# Reshaping a minibinder's interface with a DUF2442 protein

The starting design is a 92-residue minibinder that rests its second and third helices against a bacterial DUF2442 domain-containing protein.

Target sequence: MPISAIARDPTAVEVTVTDDRLVVVLADGREIAAPLVWFPRLIEASAEARGNWRLIGRGQGIHWPDIDEDVSVASLLKAS

Starting binder: SLSPEQRERIAEILEQIQQHVAALAQSDGVAEIFYMSVAGLARRLRTKDIPREEVRRRIEFVRIFLRFLPASFSGAEEVERLIDEMEAIAAQ

Predicted structure:
């Protein structure tokens, strides 16, 4: 049976910023990614600022306080 | 750096770009992210003194991002013209 037959939980649990992608792991095991060019503040941020993220809204959003950037998990899912 | 008048003109153009994608942004996630990015830049231009070179890079990112919108987006030609206008202002 595919894992997708289990109850979905589209909240973030891990975030990685690579050279060219924003990667988000969800509580239900899915991994979603978006081109980093969609997030200019993250492109221009230092490695330390990129790594200094926290979850908001119980994982419905991701916030980077050093650059005041917010990303919605719902928006990333709609864009996948 | 850009004058207050230049910043306001670019912000107004960004708002016109927002209007072109607003309907698509309600149902398409890429368009939603594009809409929010453009809105954020317009707000920063009105509230902060952003260096000219940063504004020019941000306009370039808007042009790059436009290419990610679905091919069915009917406003691409008009948005391209608006991007050209912003670049011309920022280059003055």
């Amino acid at each position: 049976m595919p894992i997708s037959a289990i109850a979905r939980d589209p909240t973030a649990v891990e975030v990685t910023v690579t050279d060219d992608r924003l990667v988000v792991v969800l509580a239900d095991g899915r991994e979603i990614a978006a081109p980093l060019v969609w997030f200019p503040r993250l492109i221009e941020a230092s490695a330390e600022a990129r790594g200094n993220w926290r979850l908001i809204g119980r994982g419905q959003g991701i916030h980077w306080p050093d650059i005041d950037e917010d990303v919605s998990v719902a928006s990333l899912l709609k864009a996948s | 750096s850009l004058s207050p008048e230049q910043r306001e003109r670019i912000a107004e153009i960004l708002e016109q770009i927002q209007q072109h994608v607003a309907a698509l942004a309600q149902s398409d996630g890429v368009a939603e992210i594009f809409y929010m990015s453009v809105a954020g830049l317009a707000r920063r231009l009105r509230t902060k003194d952003i260096p000219r070179e940063e504004v020019r890079r941000r306009i370039e990112f808007v042009r790059i991002f436009l290419r990610f919108l679905p091919a069915s987006f009917s406003g691409a030609e008009e948005v391209e013209r608006l991007i050209d206008e912003m670049e011309a202002i920022a280059a003055q």

The binder's Val30, Ile33, Phe65 and Phe68 gather around target Trp38, while its Phe61 covers target Pro40 and Ile43. Salt bridges link binder Glu32 to target Lys78 and binder Arg57 to target Glu44.

All structures and outcomes here are computed, and none has been confirmed by experiment. Each round modifies the best design so far, called the reference, and is compared with it.

## Round 1: glutamate 32 to alanine

Binder Glu32 hydrogen-bonds to target Ser75 and pairs with Lys78. What happens if it becomes alanine?

The variant ranks lower. Ala32 makes no lasting contact, probably because a methyl group can replace neither polar interaction.

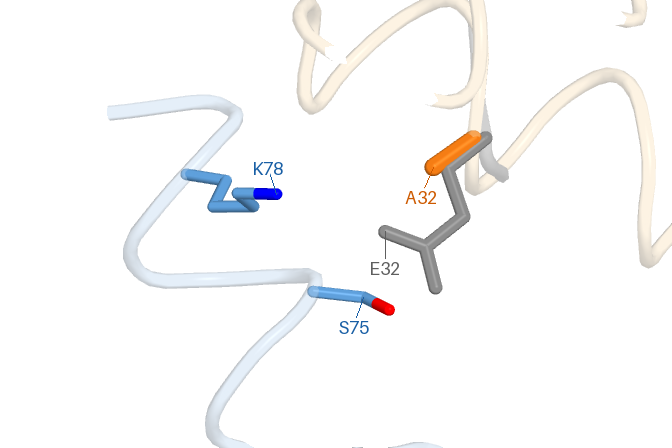
Glutamate 32 to alanine beside target Ser75 and Lys78, with the old side chain gray, the new one orange and target residues blue. Here and below, any dashes link polar atoms that lie close in one sampled model; the text follows the consensus of the predictions, so the two can differ.

## Round 2: glutamate 32 to aspartate, phenylalanines 65 and 68 to leucine

Binder Glu32 reaches target Ser75 and Lys78, Phe65 meets Trp38, and Phe68 covers Pro35, Val37 and Trp38. How do smaller side chains of similar character fare?

Predicted affinity is lower, and the binder cannot be placed reliably. Shorter reach or lost aromatic surface could be responsible, but the replacements cannot be judged separately.

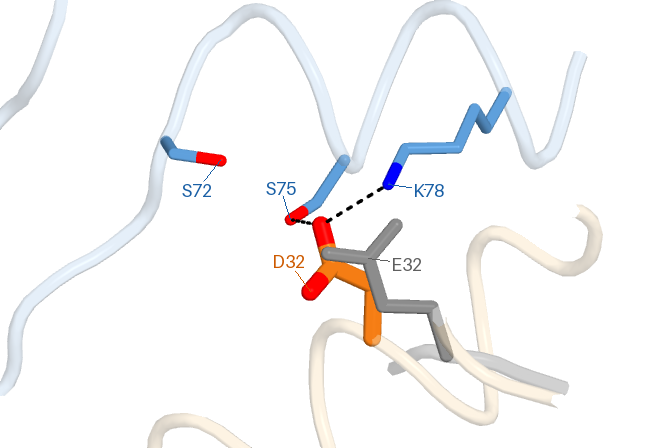
Glutamate 32 to aspartate, with target Ser72, Ser75 and Lys78.

## Round 3: methionine 36 to asparagine

Binder Met36 grazes target Ser75. What does asparagine do here?

The ranking is essentially unchanged, so the reference stays. Asn36 has no consistent partner, suggesting that the original contact contributes little.

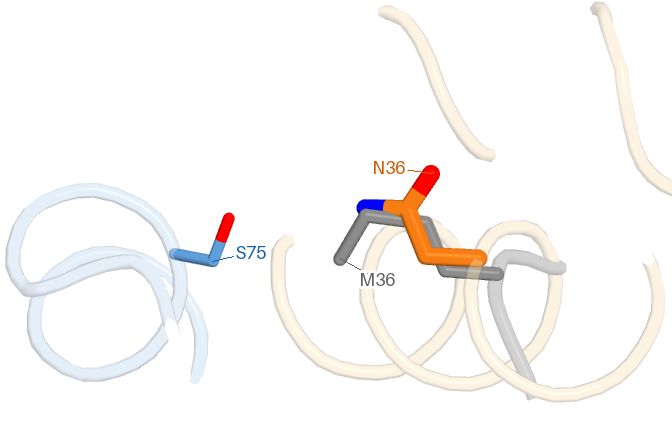
Methionine 36 to asparagine near target Ser75.

## Round 4: methionine 36 to asparagine, glutamate 60 to arginine, phenylalanine 61 to tyrosine

Binder Met36 skims target Ser75, Glu60 has no regular contact, and Phe61 lies against Pro40 and Ile43. What follows from changing all three?

The combination is predicted to improve binding and becomes the reference. Tyr61 keeps the old contacts, adds target Val37 and Glu44, and hydrogen-bonds to Glu44, while Asn36 and Arg60 stay unengaged. A ring bearing a hydroxyl plausibly suits this nonpolar patch with an acidic edge, though its contribution is not isolated.

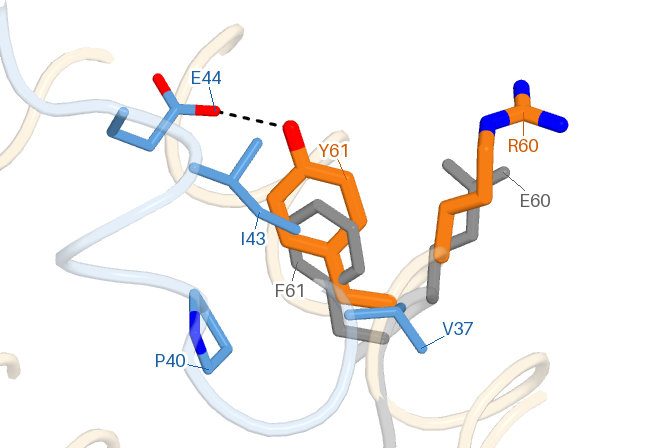
Phenylalanine 61 to tyrosine and glutamate 60 to arginine, with target Val37, Pro40, Ile43 and Glu44.

## Round 5: valine 30 to serine, tyrosine 61 to lysine, phenylalanine 68 to arginine

Binder Val30 touches target Trp38 and Ala79, Tyr61 spans Val37, Pro40, Ile43 and Glu44, and Phe68 covers Pro35, Val37 and Trp38. How does the interface respond to more polar side chains?

This design ranks far lower, with no dependable binding pose. Together the replacements probably remove too much hydrophobic surface and bring charges where they are costly to bury.

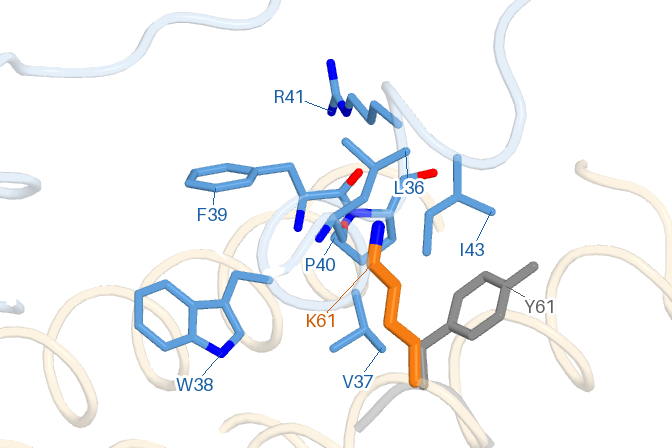
Tyrosine 61 to lysine, laid onto the earlier design's pose, with target residues including Val37, Pro40 and Ile43.

## Round 6: glutamate 32 to alanine

With Tyr61 in place, binder Glu32 still engages target Ser75 and Lys78. What does alanine do in this background?

Again it is predicted to impair binding. Ala32 loses both partners, which supports a role for these polar contacts in either design.

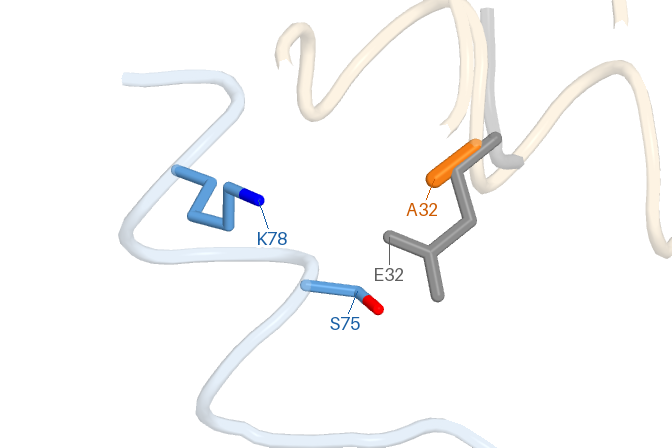
Glutamate 32 to alanine, with target Ser75 and Lys78.

## Round 7: arginine 58 to lysine

Binder Arg58 leans on target Pro40, near the similarly charged Arg41. How does lysine compare?

Predicted affinity is much lower. Lys58 retains the Pro40 contact and no longer sits close to Arg41, so the contacts do not explain the drop.

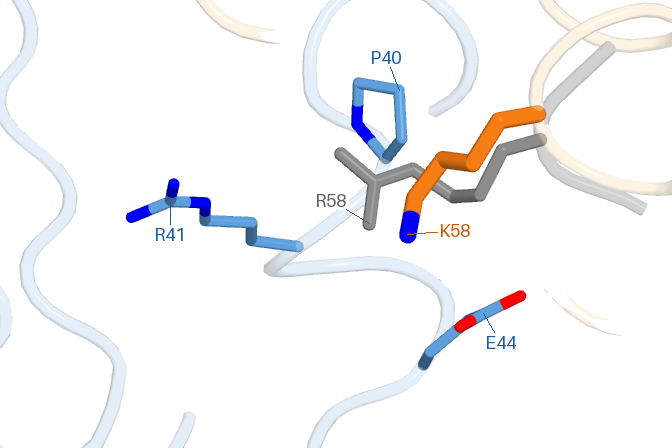
Arginine 58 to lysine, with target Pro40, Arg41 and Glu44.

## Round 8: phenylalanine 65 to tyrosine

Binder Phe65 rests against target Trp38. What is the effect of adding a hydroxyl?

The replacement is predicted to destabilize the complex greatly, and the binder's placement becomes uncertain. The site may demand a close nonpolar fit, with no room or partner for the hydroxyl.

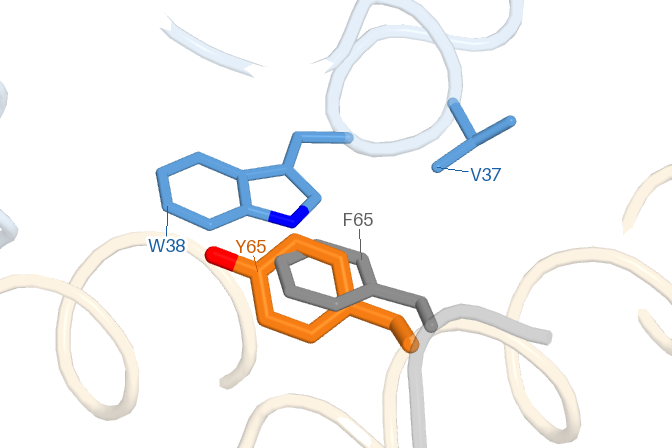
Phenylalanine 65 to tyrosine beside target Val37 and Trp38.

## Round 9: tyrosine 61 to arginine

Binder Tyr61 covers target Val37, Pro40 and Ile43 and hydrogen-bonds to Glu44. What if arginine takes its place?

The variant is expected to be a much weaker binder, and no trustworthy pose emerges. Arginine could in principle pair with Glu44, but a flexible, charged chain probably covers the nonpolar patch poorly.

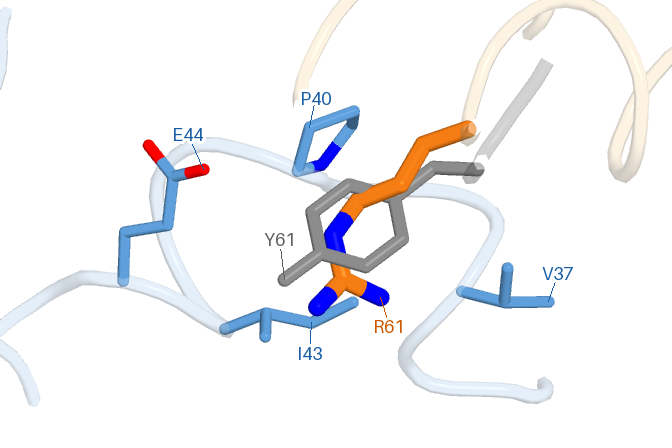
Tyrosine 61 to arginine, with target Val37, Pro40, Ile43 and Glu44.

## Round 10: phenylalanine 68 to tyrosine

Binder Phe68 contacts target Pro35, Val37 and Trp38. How is a hydroxyl received here?

The design ranks higher, and Tyr68 joins the reference. It keeps Pro35 and Trp38, loses Val37 and shows no new hydrogen bond, leaving the gain unexplained by contacts. This site may be open enough for the hydroxyl to face water.

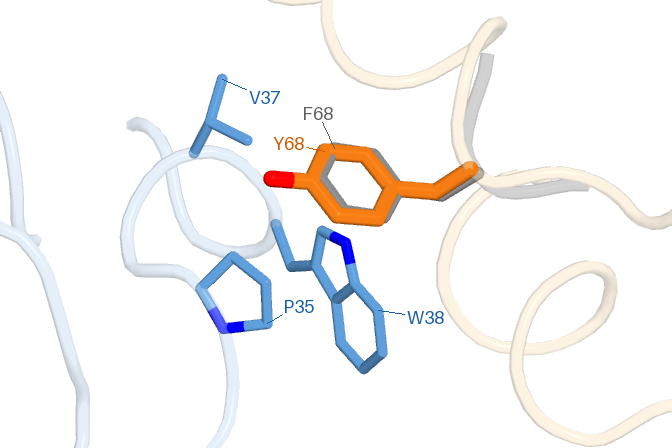
Phenylalanine 68 to tyrosine, with target Pro35, Val37 and Trp38.

## Round 11: phenylalanine 65 to leucine

Binder Phe65 sets its ring against target Trp38. What changes with leucine?

Predicted affinity falls sharply, and the docking is unreliable. Considering tyrosine's result too, the site seems to need phenylalanine's particular shape as well as a nonpolar surface.

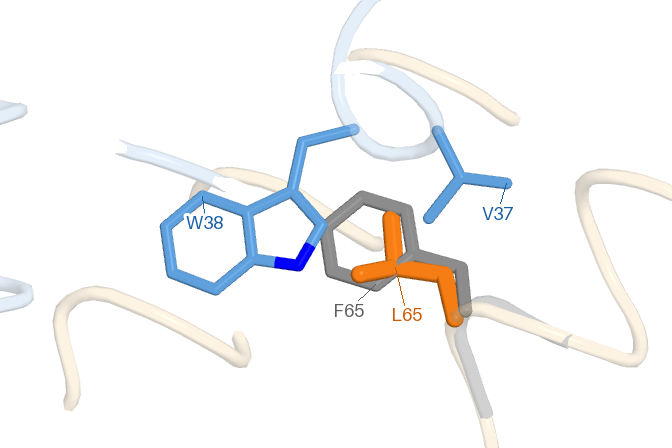
Phenylalanine 65 to leucine, laid onto the earlier design's pose, with target Val37 and Trp38.

## Round 12: glycine 29, isoleucine 33 and arginine 44 to tyrosine

Binder Gly29 brushes target Lys78 and Ala79, Ile33 nestles against Trp38, Phe39 and Ser75, and Arg44 lies along Arg41. What do three tyrosines bring?

They are predicted to impair binding severely, leaving no credible pose. Bulky rings may crowd the second helix away from the target, though no single replacement can be blamed.

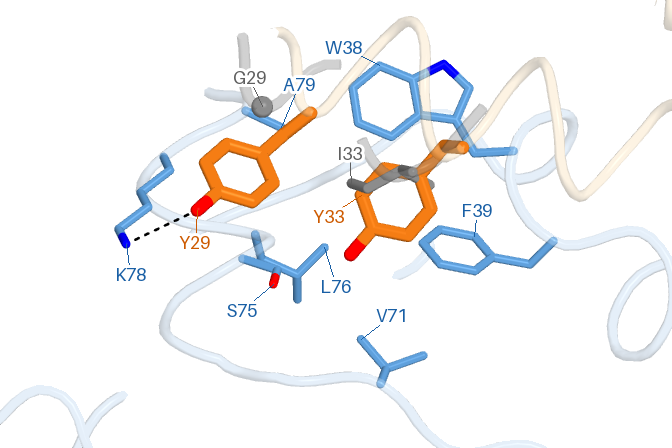
Isoleucine 33 and glycine 29 to tyrosine, with target residues including Trp38, Phe39, Ser75, Lys78 and Ala79.

## Round 13: glycine 29 to alanine, arginine 57 to leucine, tyrosine 61 to tryptophan

Binder Gly29 lightly meets target Lys78 and Ala79, Arg57 pairs with Glu44, and Tyr61 bonds to Glu44 while covering Val37, Pro40 and Ile43. How does a more hydrophobic set perform?

It ranks far lower, and the arrangement of the complex is uncertain. Leucine cannot form the salt bridge and tryptophan lacks the hydroxyl, so Glu44 may lose both partners. Added bulk could also contribute.

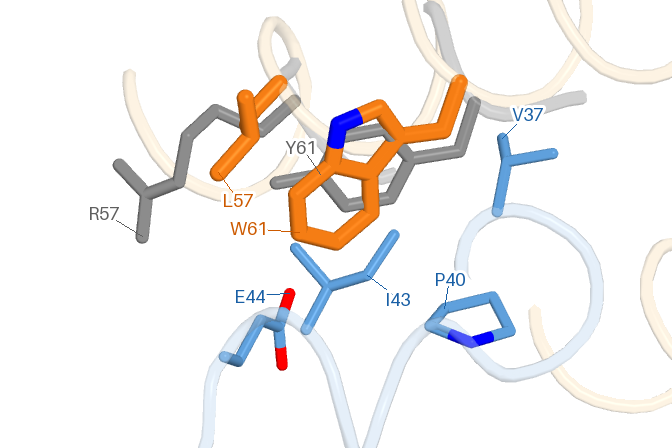
Tyrosine 61 to tryptophan and arginine 57 to leucine, with target Val37, Pro40, Ile43 and Glu44.

## Round 14: arginine 57 to asparagine

Binder Arg57 forms a salt bridge with target Glu44. What happens with a shorter, neutral side chain?

The replacement is predicted to destabilize the complex. Asn57 only grazes Glu44, and binder Tyr61 loses its hydrogen bond to that residue too. Arginine may therefore both attract the glutamate and position it for the tyrosine.

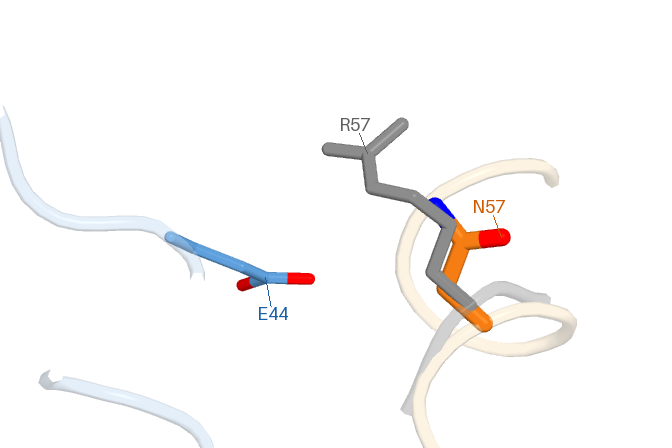
Arginine 57 to asparagine near target Glu44.

## Round 15: phenylalanine 65 to tyrosine

Binder Phe65 still meets target Trp38, now with Tyr68 nearby. How does tyrosine at 65 fare in this setting?

Once more a much weaker binder is expected, with its pose unresolved. The repeat suggests that the difficulty belongs to position 65, whichever of the two rings occupies 68.

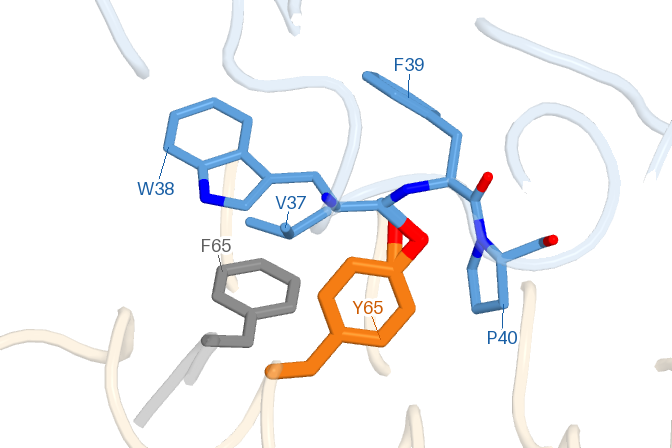
Phenylalanine 65 to tyrosine, with target Val37, Trp38, Phe39 and Pro40.

## Round 16: arginine 58 to serine

Binder Arg58 touches target Pro40, with its positive charge near Arg41. What does a small, neutral residue do?

Predicted affinity is much higher, and the reference takes on Ser58, which only skims Pro40 and Glu44. Elsewhere, binder Ile33 gains target Leu76, and binder Ser37 hydrogen-bonds to the Trp38 backbone. Target Arg41 now has the positive charge of binder Arg43 nearby instead of that of Arg44.

Removing a long, charged side chain may let the second helix settle more snugly. Distance from Arg41 alone is an insufficient explanation, since lysine also achieves that.

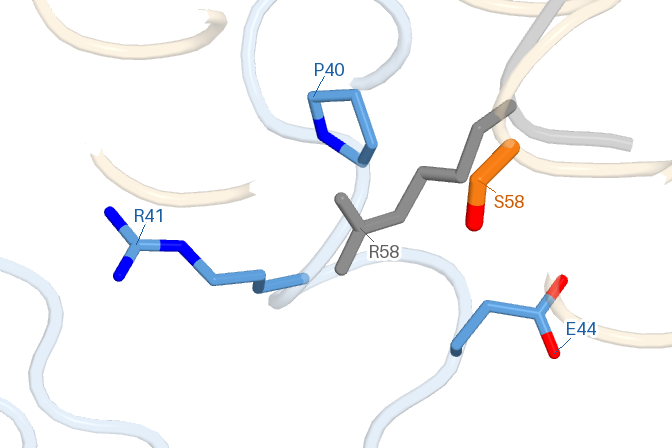
Arginine 58 to serine, with target Pro40, Arg41 and Glu44.

## Round 17: glutamate 54 to asparagine, tyrosine 61 to methionine, tyrosine 68 to phenylalanine

Binder Glu54 touches target Glu44 despite their shared charge, Tyr61 bonds to Glu44 beside Val37, Pro40 and Ile43, and Tyr68 meets Pro35 and Trp38. What is the combined effect of replacing them?

The variant ranks far lower. Asn54 hardly reaches Glu44, Met61 keeps the nonpolar contacts but loses Glu44, and Phe68 retains Pro35 and Trp38. A salt bridge between binder Arg43 and target Asp68 also disappears. These losses plausibly outweigh any relief of repulsion, and the change at 68 reverses an earlier gain.

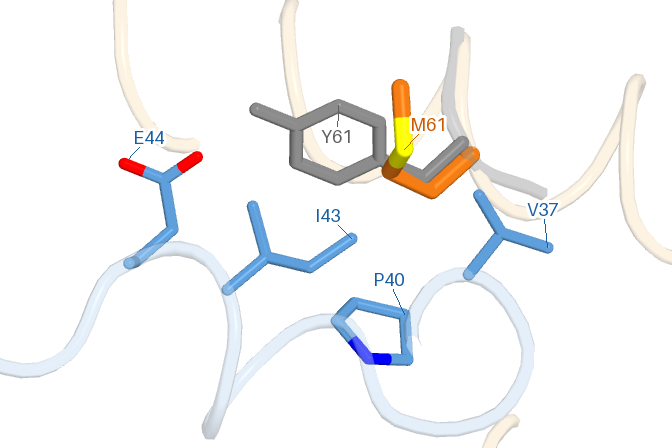
Tyrosine 61 to methionine, with target Val37, Pro40, Ile43 and Glu44.

## Round 18: arginine 43 to lysine, glutamate 54 to histidine, phenylalanine 65 to tyrosine

Binder Arg43 pairs with target Asp68 near Arg41, Glu54 lies against Glu44, and Phe65 contacts Trp38. Where does this combination land?

It is predicted to impair binding greatly, and the binder has no reliable position. Tyr65 alone causes large drops in earlier backgrounds and could account for this one, so little can be inferred about the other replacements.

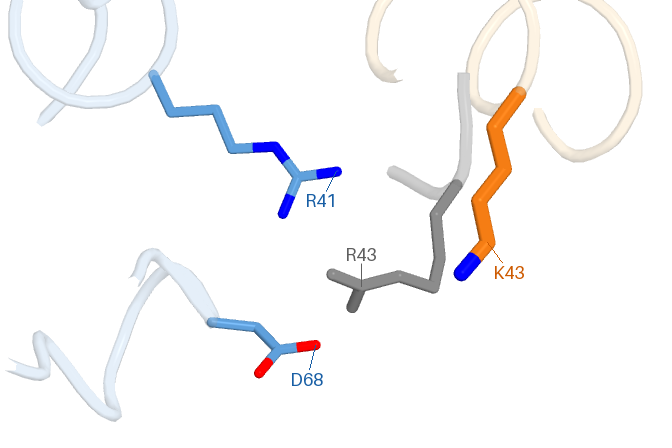
Arginine 43 to lysine, with target Arg41 and Asp68.

## The resulting design

The best design is the reference from round 16. It carries Asn36, Ser58, Arg60, Tyr61 and Tyr68, ranks far higher than the start, and has a confidently predicted interface.

Final binder: SLSPEQRERIAEILEQIQQHVAALAQSDGVAEIFYNSVAGLARRLRTKDIPREEVRRSIRYVRIFLRYLPASFSGAEEVERLIDEMEAIAAQ

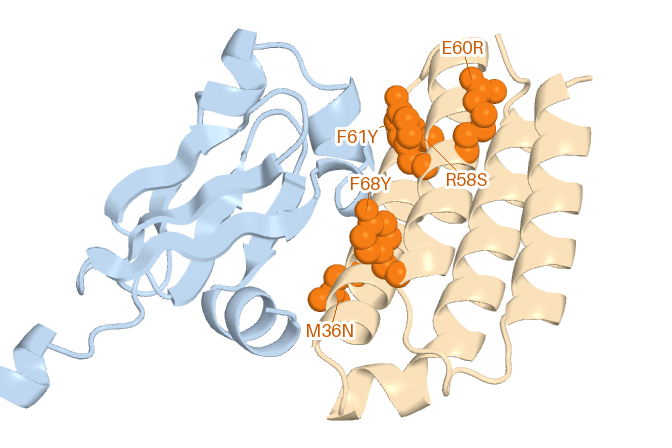
The whole final complex, with the target pale blue, the binder pale orange and side chains that differ from the start as orange spheres.

## What this target wants from a binder

The predictions favor a closely fitted hydrophobic surface around target Trp38, supplied by binder Val30, Ile33, Phe65 and Tyr68, with Ile64 against target Val37. Position 65 prefers phenylalanine to either leucine or tyrosine, whereas 68 benefits from tyrosine. Tyrosine also suits 61, where it covers target Val37, Pro40 and Ile43 and bonds to Glu44.

Around that core, the predictions favor long, charged side chains with matching partners: binder Glu32 for target Ser75 and Lys78, and binder Arg57 for target Glu44. Binder Arg43 pairs with target Asp68 and binder Ser37 bonds to the Trp38 backbone, though neither is tested alone. At 58, small, neutral serine is much preferred to arginine or lysine, while 36 accepts methionine or asparagine.

The changes to avoid, by these predictions, are removing the salt bridges at 32 and 57, altering Phe65, and putting arginine at 61. Several polar replacements in the core or several bulky rings on the second helix also fare poorly, although that evidence comes only from combined changes.